Antibody mutations against a spotted fever group tetratricopeptide repeat protein

Target sequence: MNDYKAHLNKGLTLEKLGKYDLSLESYNKALELEPNDFETQAQIQALDMQKAKIVIIYYDYYNVHINLVIIIIIYTL

Starting antibody Fv, with heavy (HC) and light (LC) chains each numbered sequentially: VH: EVQLVESGGGLVQPGGSLRLSCAASGFDIDDRSIHWVRQAPGKGLEWVAAINPYFERIYYADSVKGRFTISADTSKNTAYLQMNSLRAEDTAVYYCSRGPGSDGNGVWGQGTLVTVSS VL: DIQMTQSPSSLSASVGDRVTITCRASQDINNFLAWYQQKPGKAPKLLIYSADKLESGVPSRFSGSRSGTDFTLTISSLQPEDFATYYCQQLYWYPLTFGQGTKVEIK

Here is the predicted structure of the unmutated complex.
Amino acid sequence: MNDYKAHLNKGLTLEKLGKYDLSLESYNKALELEPNDFETQAQIQALDMQKAKIVIIYYDYYNVHINLVIIIIIYTL
Amino acid sequence: EVQLVESGGGLVQPGGSLRLSCAASGFDIDDRSIHWVRQAPGKGLEWVAAINPYFERIYYADSVKGRFTISADTSKNTAYLQMNSLRAEDTAVYYCSRGPGSDGNGVWGQGTLVTVSS
Amino acid sequence: DIQMTQSPSSLSASVGDRVTITCRASQDINNFLAWYQQKPGKAPKLLIYSADKLESGVPSRFSGSRSGTDFTLTISSLQPEDFATYYCQQLYWYPLTFGQGTKVEIK
């Protein structure tokens, strides 16, 4: 029980620090101790959604940067 | 004794708003997610929204996203469902529920009726 | 989204009958499945959690089982108080979807 809650709290702390792989490891450890715990499963889903948002933001940033560079090149010719 | 008591249902015109309350007793609403589930007359159960105040997680069904807002006031041990831009298809009995944990112990309130009609 | 396909939609049975209701998940949900009973005008009541675990206070004639993505609720000997509508719900991944329900009626 104490190890279960410790892993959950560690997972949440690591997630807030942006250390998503370590956070997932901690949530998975909690799920090993309480395999049928929906609340822990829900945190794993939430973490996957955060990872997906980061990928989308990076893709959008990269596309904006490429387009801006092209525009600058065109206008400096 | 773990209890959930819904309130705030009533008759409202399309486009109107209502706020539902789910008062919890016998446990802290920080401890497990609180869910809203609705049932249209003669129909099945439809999951609507969930909040976990400790993990700061909020989720909505697509049918209500952008119109409904779930929240919690942990000092009052109460969850809320703010329903805006109501439509006839939102007519239902609205239940709040604490879903089962690893030990089971899932709990439902008695429900509150929301009728959206001209 | 995970779809839960529940069957049959209704059935008629006599007291003492063995009743079987099934739910199929559209993808793997591990054991994150609950069964509920609902009587007219009442809130749903939890029967089974984690696919096969009996909720405290629920009679032992109720049981749950899993085979892959197929889940079964069994009532071994139907009693008069068991005439109700039964729902499954997956608790694996939001949104937490329900089956369509199975109405168990007196024959």
């Amino acid at each position: 029980m104490n190890d279960y809650k410790a892993h959950l709290n560690k997972g949440l702390t690591l997630e807030k620090l942006g250390k998503y792989d370590l956070s997932l490891e901690s949530y998975n450890k909690a799920l090993e101790l309480e395999p049928n715990d929906f609340e822990t499963q829900a945190q794993i889903q939430a973490l996957d959604m955060q990872k997906a948002k980061i990928v989308i933001i990076y893709y959008d940033y990269y596309n904006v940067h490429i387009n801006l560079v092209i525009i600058i090149i065109i206008y400096t010719l | 004794e773990v209890q959930l008591v819904e309130s705030g249902g009533g008759l409202v015109q399309p486009g109107g708003s209502l706020r539902l309350s789910c008062a919890a007793s016998g446990f802290d609403i920080d401890d497990r997610s609180i869910h809203w589930v609705r049932q249209a007359p003669g129909k099945g159960l439809e999951w609507v929204a969930a909040i976990n105040p400790y993990f700061e997680r909020i989720y909505y069904a697509d049918s209500v996203k952008g119109r409904f807002t779930i929240s919690a006031d942990t000092s009052k041990n109460t969850a809320y469902l703010q329903m805006n831009s109501l439509r006839a298809e939102d007519t239902a009995v609205y239940y709040c529920s604490r879903g089962p944990g690893s030990d089971g112990n899932g709990v439902w309130g008695q429900g509150t009726l929301v009728t959206v009609s001209s | 989204d995970i779809q839960m396909t529940q069957s049959p939609s209704s059935l008629s049975a006599s007291v003492g009958d063995r009743v079987t209701i099934t739910c199929r998940a559209s993808q793997d949900i591990n054991n994150f499945l609950a069964w509920y009973q609902q009587k007219p005008g009442k809130a749903p009541k939890l029967l089974i959690y984690s696919a096969d675990k009996l909720e405290s206070g629920v009679p032992s004639r109720f049981s749950g089982s899993r085979s892959g993505t197929d889940f079964t609720l069994t009532i071994s000997s139907l009693q008069p108080e068991d005439f109700a509508t039964y729902y499954c719900q997956q608790l694996y991944w939001y949104p937490l979807t329900f089956g369509q329900g199975t109405k168990v009626e007196i024959k």

All structures here were modeled, and every binding effect is a prediction rather than a measurement.

Candidate 1. HC p.Asn52Pro replaced an asparagine that hydrogen-bonded to target Glu39. Predicted binding went down against the incumbent, the starting design. The variant could not be placed reliably, but proline has no hydrogen-bond donor, which probably left the carboxylate short of a partner.

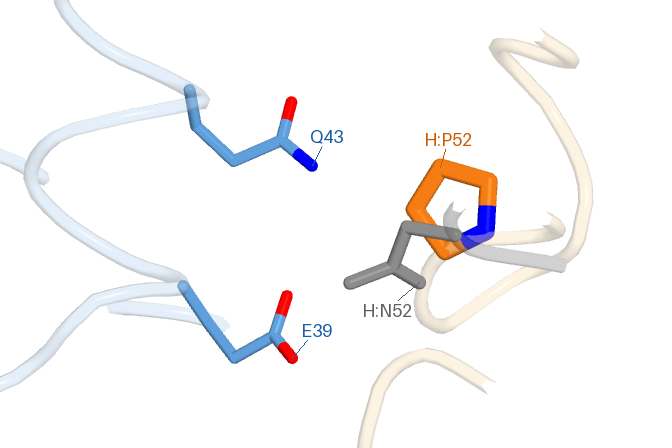
HC p.Asn52Pro near target Glu39 and Gln43, with the old side chain gray, the new one orange and target residues blue. Throughout, dashed lines are the polar contacts of just the one model drawn; the text goes by what most predictions agree on, which may be fewer bonds.

Candidate 2. In HC p.Phe55Ile/HC p.Ser102Gln/LC p.Asn31Asp, Phe55 had rested against target Leu8, Leu12 and Gln43, Ser102 had hydrogen-bonded to target Glu34 and touched Asp37, and Asn31 had grazed target Asn36. The binder was predicted to grip far more loosely than the incumbent. With no dependable pose, the blame could not be divided.

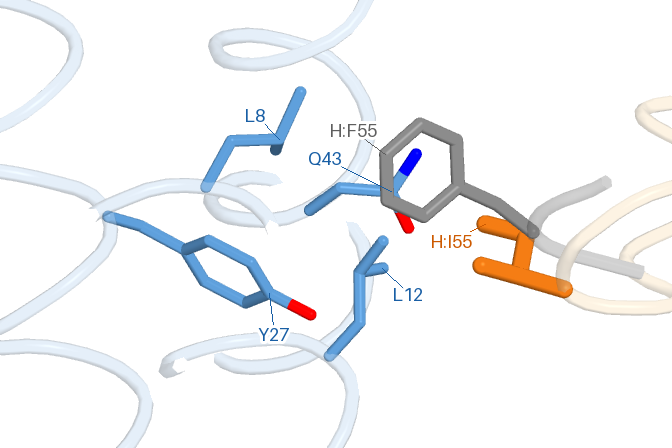
HC p.Phe55Ile near target Leu8, Leu12, Tyr27 and Gln43.

Candidate 3. LC p.Ser50His changed a serine lying against target Asn36. Incorporating it reduced predicted affinity. The binding geometry was uncertain, though an imidazole may be too bulky beside this target loop.

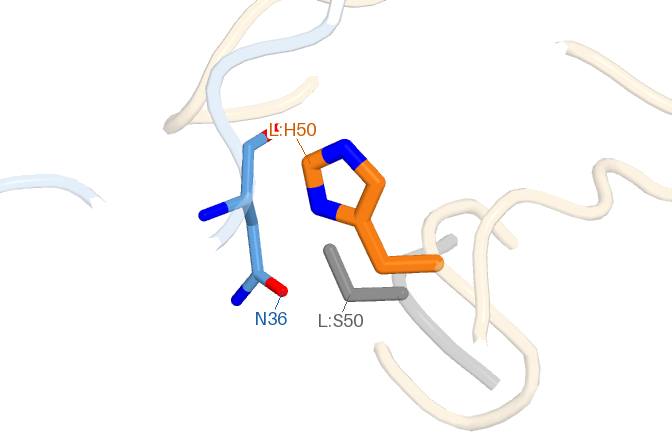
LC p.Ser50His beside target Asn36.

Candidate 4. HC p.Phe55Thr/LC p.Phe32Tyr/LC p.Trp93Gln altered three aromatics. Phe55 had covered target Leu8, Leu12 and Gln43; Phe32, target Asn36, Asp37, Phe38 and Gln41; and Trp93, target Gln45 and Asp48. The result was a predicted loss of binding, with no trustworthy arrangement. Removing two large rings may have cost packing, but no mutation was isolated.

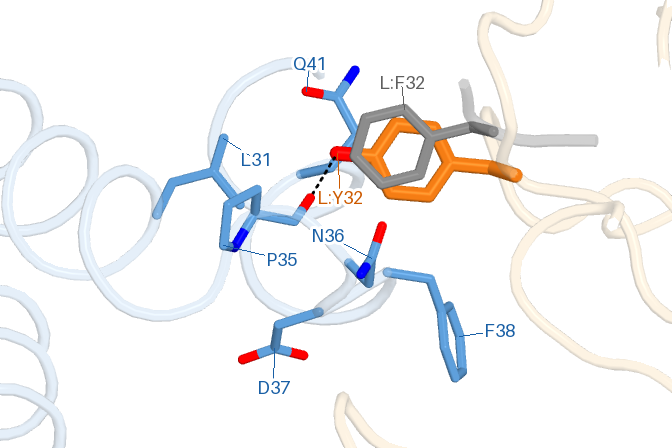
LC p.Phe32Tyr near target Pro35 to Phe38 and Gln41.

Candidate 5. HC p.Phe55Gly removed the ring that met target Leu8, Leu12 and Gln43. Next to the incumbent, this variant was predicted to bind worse. Its placement was unclear, but glycine presumably left that largely nonpolar helical surface uncovered and loosened the binder's loop.

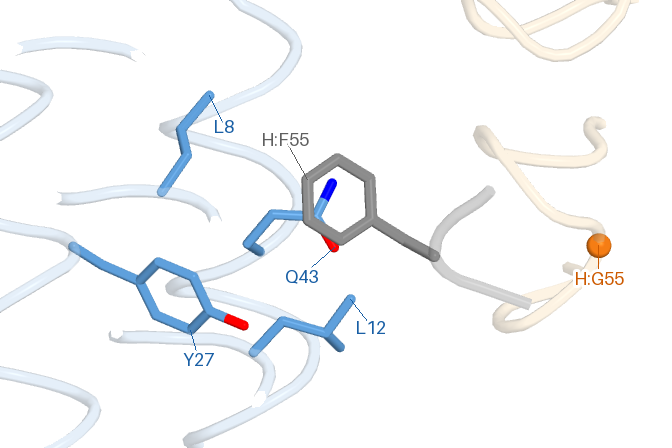
HC p.Phe55Gly, laid onto the earlier design's pose, with target Leu8, Leu12, Tyr27 and Gln43.

Candidate 6. LC p.Phe32Lys exchanged the ring lying across target Asn36, Asp37, Phe38 and Gln41 for a flexible, charged chain. Predicted binding fell sharply, and no credible pose emerged. Despite the nearby target aspartate, a flat aromatic face apparently mattered more than complementary charge.

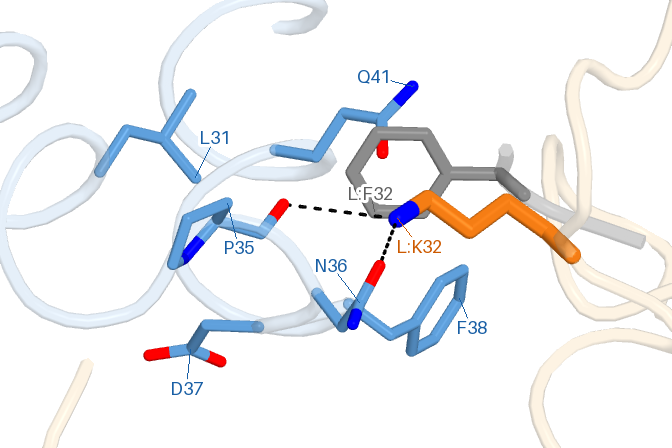
LC p.Phe32Lys near target Pro35 to Phe38 and Gln41.

Candidate 7. LC p.Tyr94Ala truncated a residue that packed against target Phe38 and Gln45 and hydrogen-bonded to the latter through its backbone. The modeled grip was looser than the incumbent's. The new contacts were unresolved, but alanine retains the backbone groups, so lost ring packing was the likelier cause.

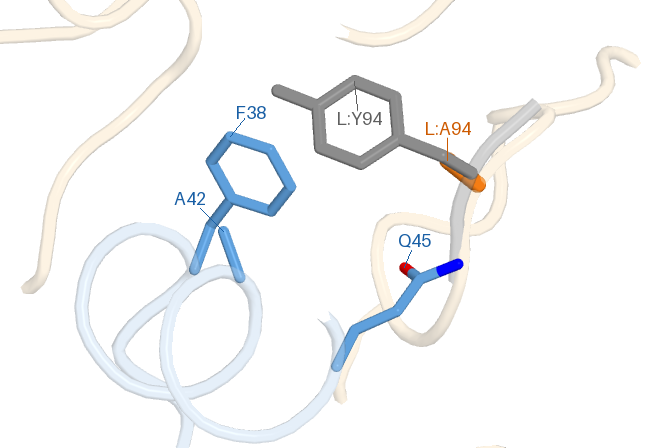
LC p.Tyr94Ala near target Phe38, Ala42 and Gln45.

Candidate 8. HC p.Phe55Leu/LC p.Asn31Tyr/LC p.Leu96Gly changed the ring over target Leu8, Leu12 and Gln43, the asparagine skimming target Asn36, and a leucine against target Phe38. Together they greatly reduced expected affinity. No reliable complex was obtained, although thinner packing on two separate patches was a plausible explanation.

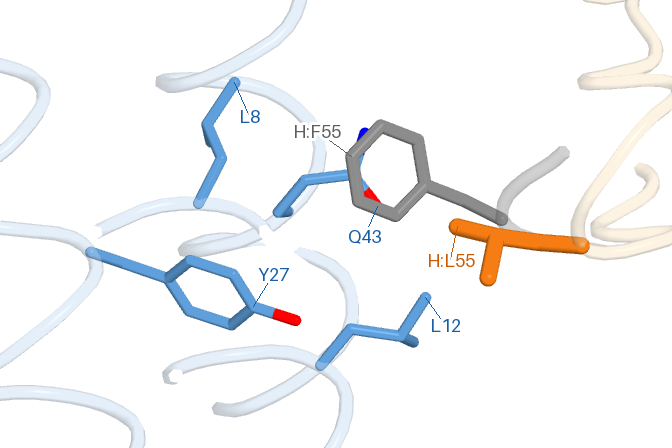
HC p.Phe55Leu, laid onto the earlier design's pose, with target Leu8, Leu12, Tyr27 and Gln43.

Candidate 9. HC p.Gly99Pro changed a CDR-H3 glycine with no stable target contact. Predicted binding improved, and this became the incumbent. Proline only brushed target Phe38, so it may have acted by stiffening the loop. Elsewhere, HC Phe55 shifted from target Leu12 toward Tyr27 and Glu39, and HC Glu56 formed a salt bridge with target Lys16. LC Trp93 left target Asp48, and LC Tyr94 lost its backbone bond to target Gln45.

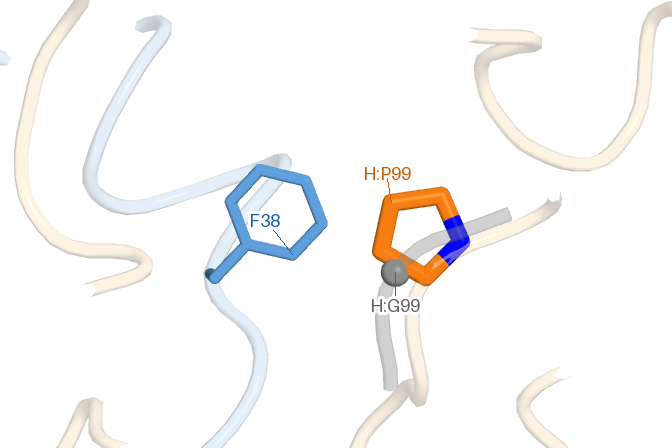
HC p.Gly99Pro beside target Phe38.

Candidate 10. In HC p.Arg57Ser/HC p.Pro99Ile/HC p.Ser102Thr, Arg57 had salt-bridged target Glu15, hydrogen-bonded to Gln43 and Gln50, and touched Ala46. Pro99 had brushed target Phe38, and Ser102 had bonded to the target's Asp37 backbone. The variant was predicted to bind about as well as the incumbent, which stayed. Ser57 lost contact, while Ile99 packed against target Phe38 and Thr102 hydrogen-bonded to target Glu34. Gains may have offset losses, so this did not prove the arginine dispensable.

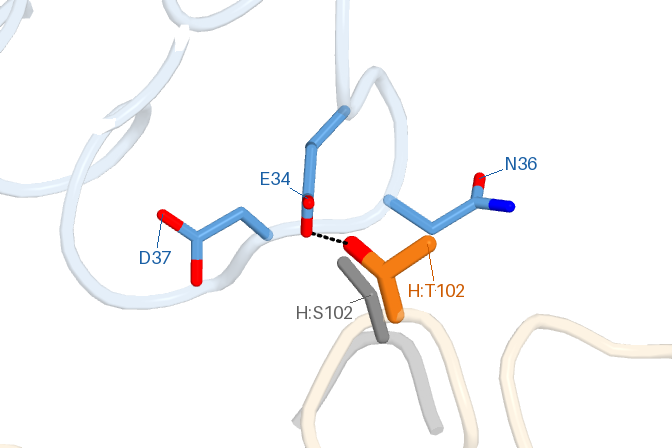
HC p.Ser102Thr near target Glu34, Asn36 and Asp37.

Candidate 11. LC p.Tyr92Leu replaced a tyrosine that lay against target Gln41 and Gln45 and bonded to both through its backbone. Predicted binding dropped steeply. Leucine kept only the packing against target Gln41, and HC His35 gained contact with target Phe38. The ring probably held the backbone in position, showing how a side-chain change can cost main-chain hydrogen bonds.

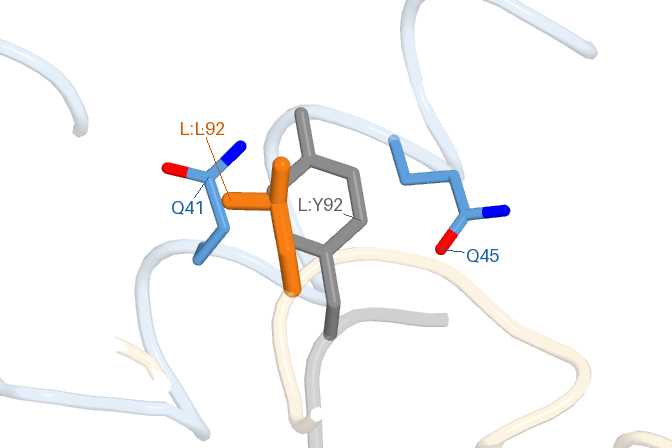
LC p.Tyr92Leu beside target Gln41 and Gln45.

Candidate 12. In HC p.Tyr54Phe/HC p.Ser102Glu/LC p.Phe32Glu, Tyr54 had hydrogen-bonded to target Asn9 and touched Leu12, Ser102 had bonded to the target's Asp37 backbone, and Phe32 had covered target Asn36 to Phe38 and Gln41. The expected grip was far looser than the incumbent's, and the pose was indeterminate. New carboxylates near target Glu34 and Asp37 may have been repelled, though a hydroxyl and a ring also disappeared.

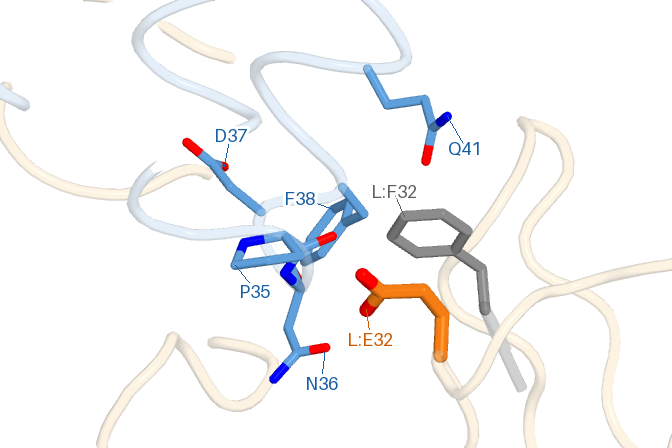
LC p.Phe32Glu near target Pro35 to Phe38 and Gln41.

Candidate 13. HC p.His35Ser/HC p.Ser102Asp/LC p.Tyr92Asp changed a histidine grazing target Phe38, the serine bonded to the target's Asp37 backbone, and the tyrosine holding target Gln41 and Gln45. Predicted affinity was much reduced, with no convincing placement. Acid beside an acidic loop was again a suspect, but losing Tyr92 could have sufficed.

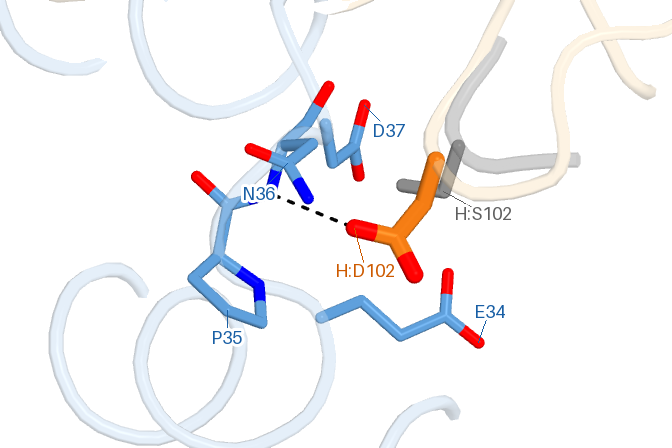
HC p.Ser102Asp near target Glu34 to Asp37.

Candidate 14. LC p.Phe32Tyr added a hydroxyl to the ring covering target Asn36, Asp37, Phe38 and Gln41. The result was a predicted improvement in binding, making this the incumbent. Tyrosine kept most of that packing and hydrogen-bonded to the target's Pro35 backbone, the likely source of the gain. HC Phe55 also reached target Thr40, while LC Leu96 left target Phe38. In candidate 4, on an earlier background, the accompanying mutations had probably masked this benefit.

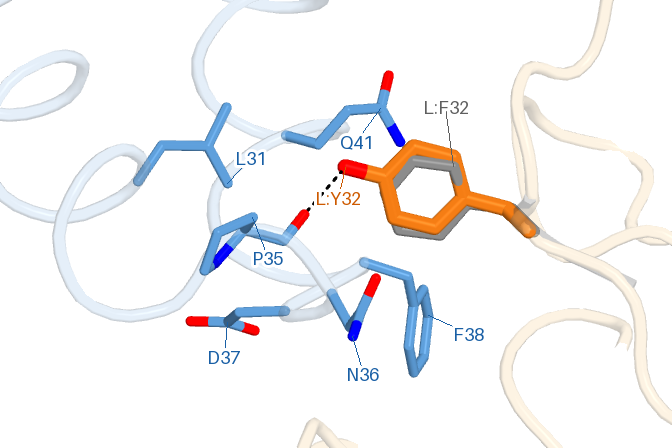
LC p.Phe32Tyr near target Pro35 to Phe38 and Gln41.

Candidate 15. HC p.Asn105Ser changed a CDR-H3 residue with no lasting target contact. The variant was predicted to bind about equally well and was not retained. Serine likewise stayed clear of the target, and a new salt bridge between HC Arg32 and target Glu39 brought no evident advantage.

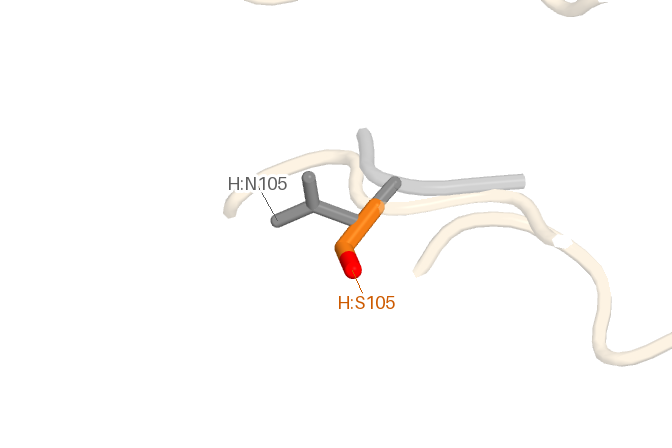
HC p.Asn105Ser, with no target residue close enough to be drawn.

Candidate 16. In HC p.Asp31His/HC p.Tyr54Arg/HC p.Phe55Tyr, Asp31 had skimmed target Lys5. Tyr54 had packed against target Leu8 and Leu12 and hydrogen-bonded to Asn9, while Phe55 had contacted target Tyr27, Glu39, Thr40 and Gln43. Predicted binding was far below the incumbent's. His31 made no stable contact, Arg54 lost target Leu8 and the bond to Asn9's backbone, and Tyr55 traded target Glu39 and Thr40 for Leu12. HC Arg57, HC Ser102 and LC Tyr32 also lost hydrogen bonds, suggesting that the combination had shifted the whole binder.

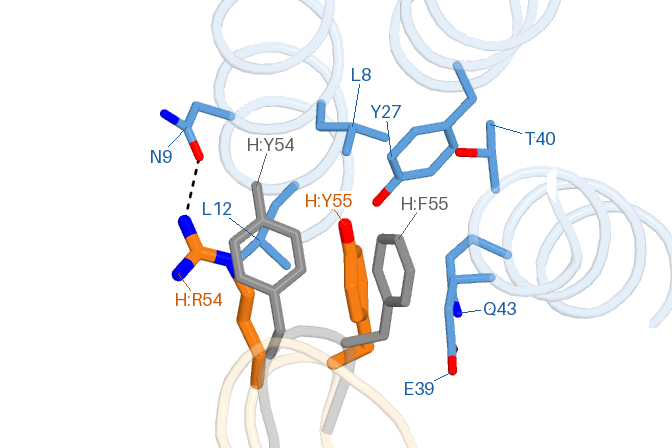
HC p.Tyr54Arg/HC p.Phe55Tyr near target Leu8, Asn9, Leu12, Tyr27, Glu39, Thr40 and Gln43.

Candidate 17. LC p.Trp93Phe shrank a ring system spanning target Ala42, Gln45, Ala46 and Met49. The binder was expected to hold more loosely than the incumbent. Phenylalanine reached only target Gln45 and Met49, and LC Tyr92 lost its bond to target Gln41 and its packing against Gln45. Although LC Tyr94 picked up target Ala42, the broader indole seemed better suited to this helix face.

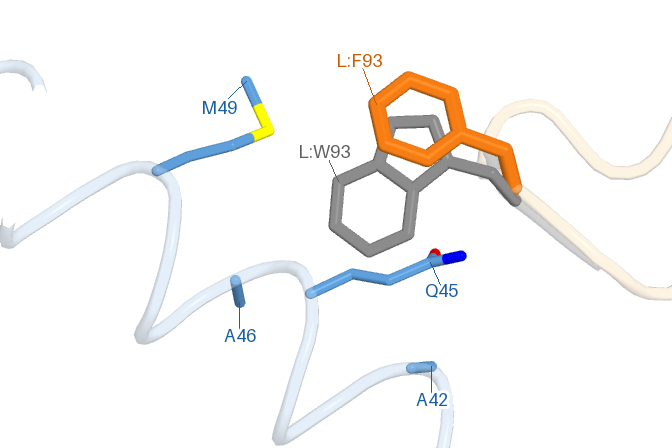
LC p.Trp93Phe against target Ala42, Gln45, Ala46 and Met49.

Candidate 18. In HC p.Pro53Leu/HC p.Glu56Gly/HC p.Asp103Ser, only Glu56 had held a steady contact, its salt bridge to target Lys16. The combination boosted predicted affinity and became the incumbent. None of the new residues consistently touched the target, though HC Arg57 gained packing against target Gln43. The contacts did not explain the gain; altered loop shape or less negative charge near acidic target residues might have contributed.

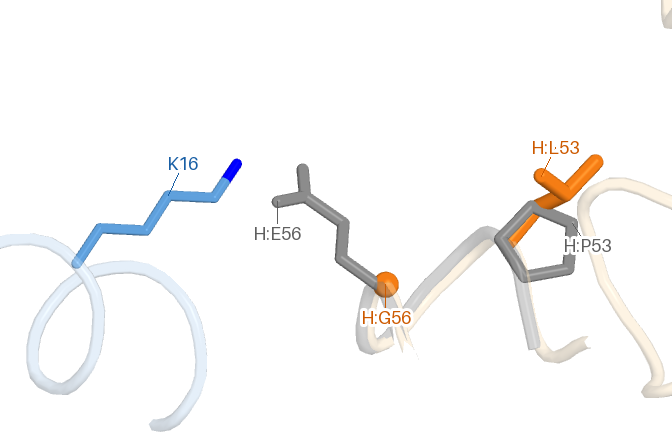
HC p.Pro53Leu/HC p.Glu56Gly with target Lys16.

Candidate 18 was the best overall, with a confidently modeled interface and far better predicted binding than the start. It carried HC p.Pro53Leu/HC p.Glu56Gly/HC p.Gly99Pro/HC p.Asp103Ser/LC p.Phe32Tyr.

Final sequence: VH: EVQLVESGGGLVQPGGSLRLSCAASGFDIDDRSIHWVRQAPGKGLEWVAAINLYFGRIYYADSVKGRFTISADTSKNTAYLQMNSLRAEDTAVYYCSRPPGSSGNGVWGQGTLVTVSS VL: DIQMTQSPSSLSASVGDRVTITCRASQDINNYLAWYQQKPGKAPKLLIYSADKLESGVPSRFSGSRSGTDFTLTISSLQPEDFATYYCQQLYWYPLTFGQGTKVEIK

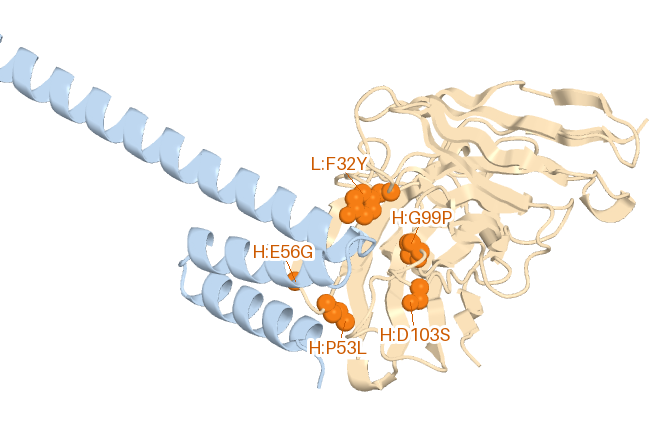
The final complex, with the target pale blue, the binder pale orange and side chains differing from the start as orange spheres.

The predictions favored aromatic coverage supported by hydrogen bonds. LC Tyr32 suited the target's Pro35 to Phe38 loop, while LC Tyr92 and Trp93 covered the helix from target Gln41 to Met49. HC Phe55 lay against target Tyr27 and Gln43, and HC Tyr54, changed only in combinations, met target Leu8, Asn9 and Leu12. The polar anchors were HC Ser33 and Asn52 at target Glu39, HC Arg57 at target Glu15, and a small hydroxyl side chain at HC 102 beside target Glu34. Proline at HC 99, next to target Phe38, was preferred to glycine.

The predictions disfavored replacing these rings or LC Tyr94 with smaller or charged side chains, putting proline at HC 52, and enlarging LC Ser50 to histidine. More tentatively, since the evidence came only from combinations, they argued against adding acids near the target's Glu34 to Asp37 loop.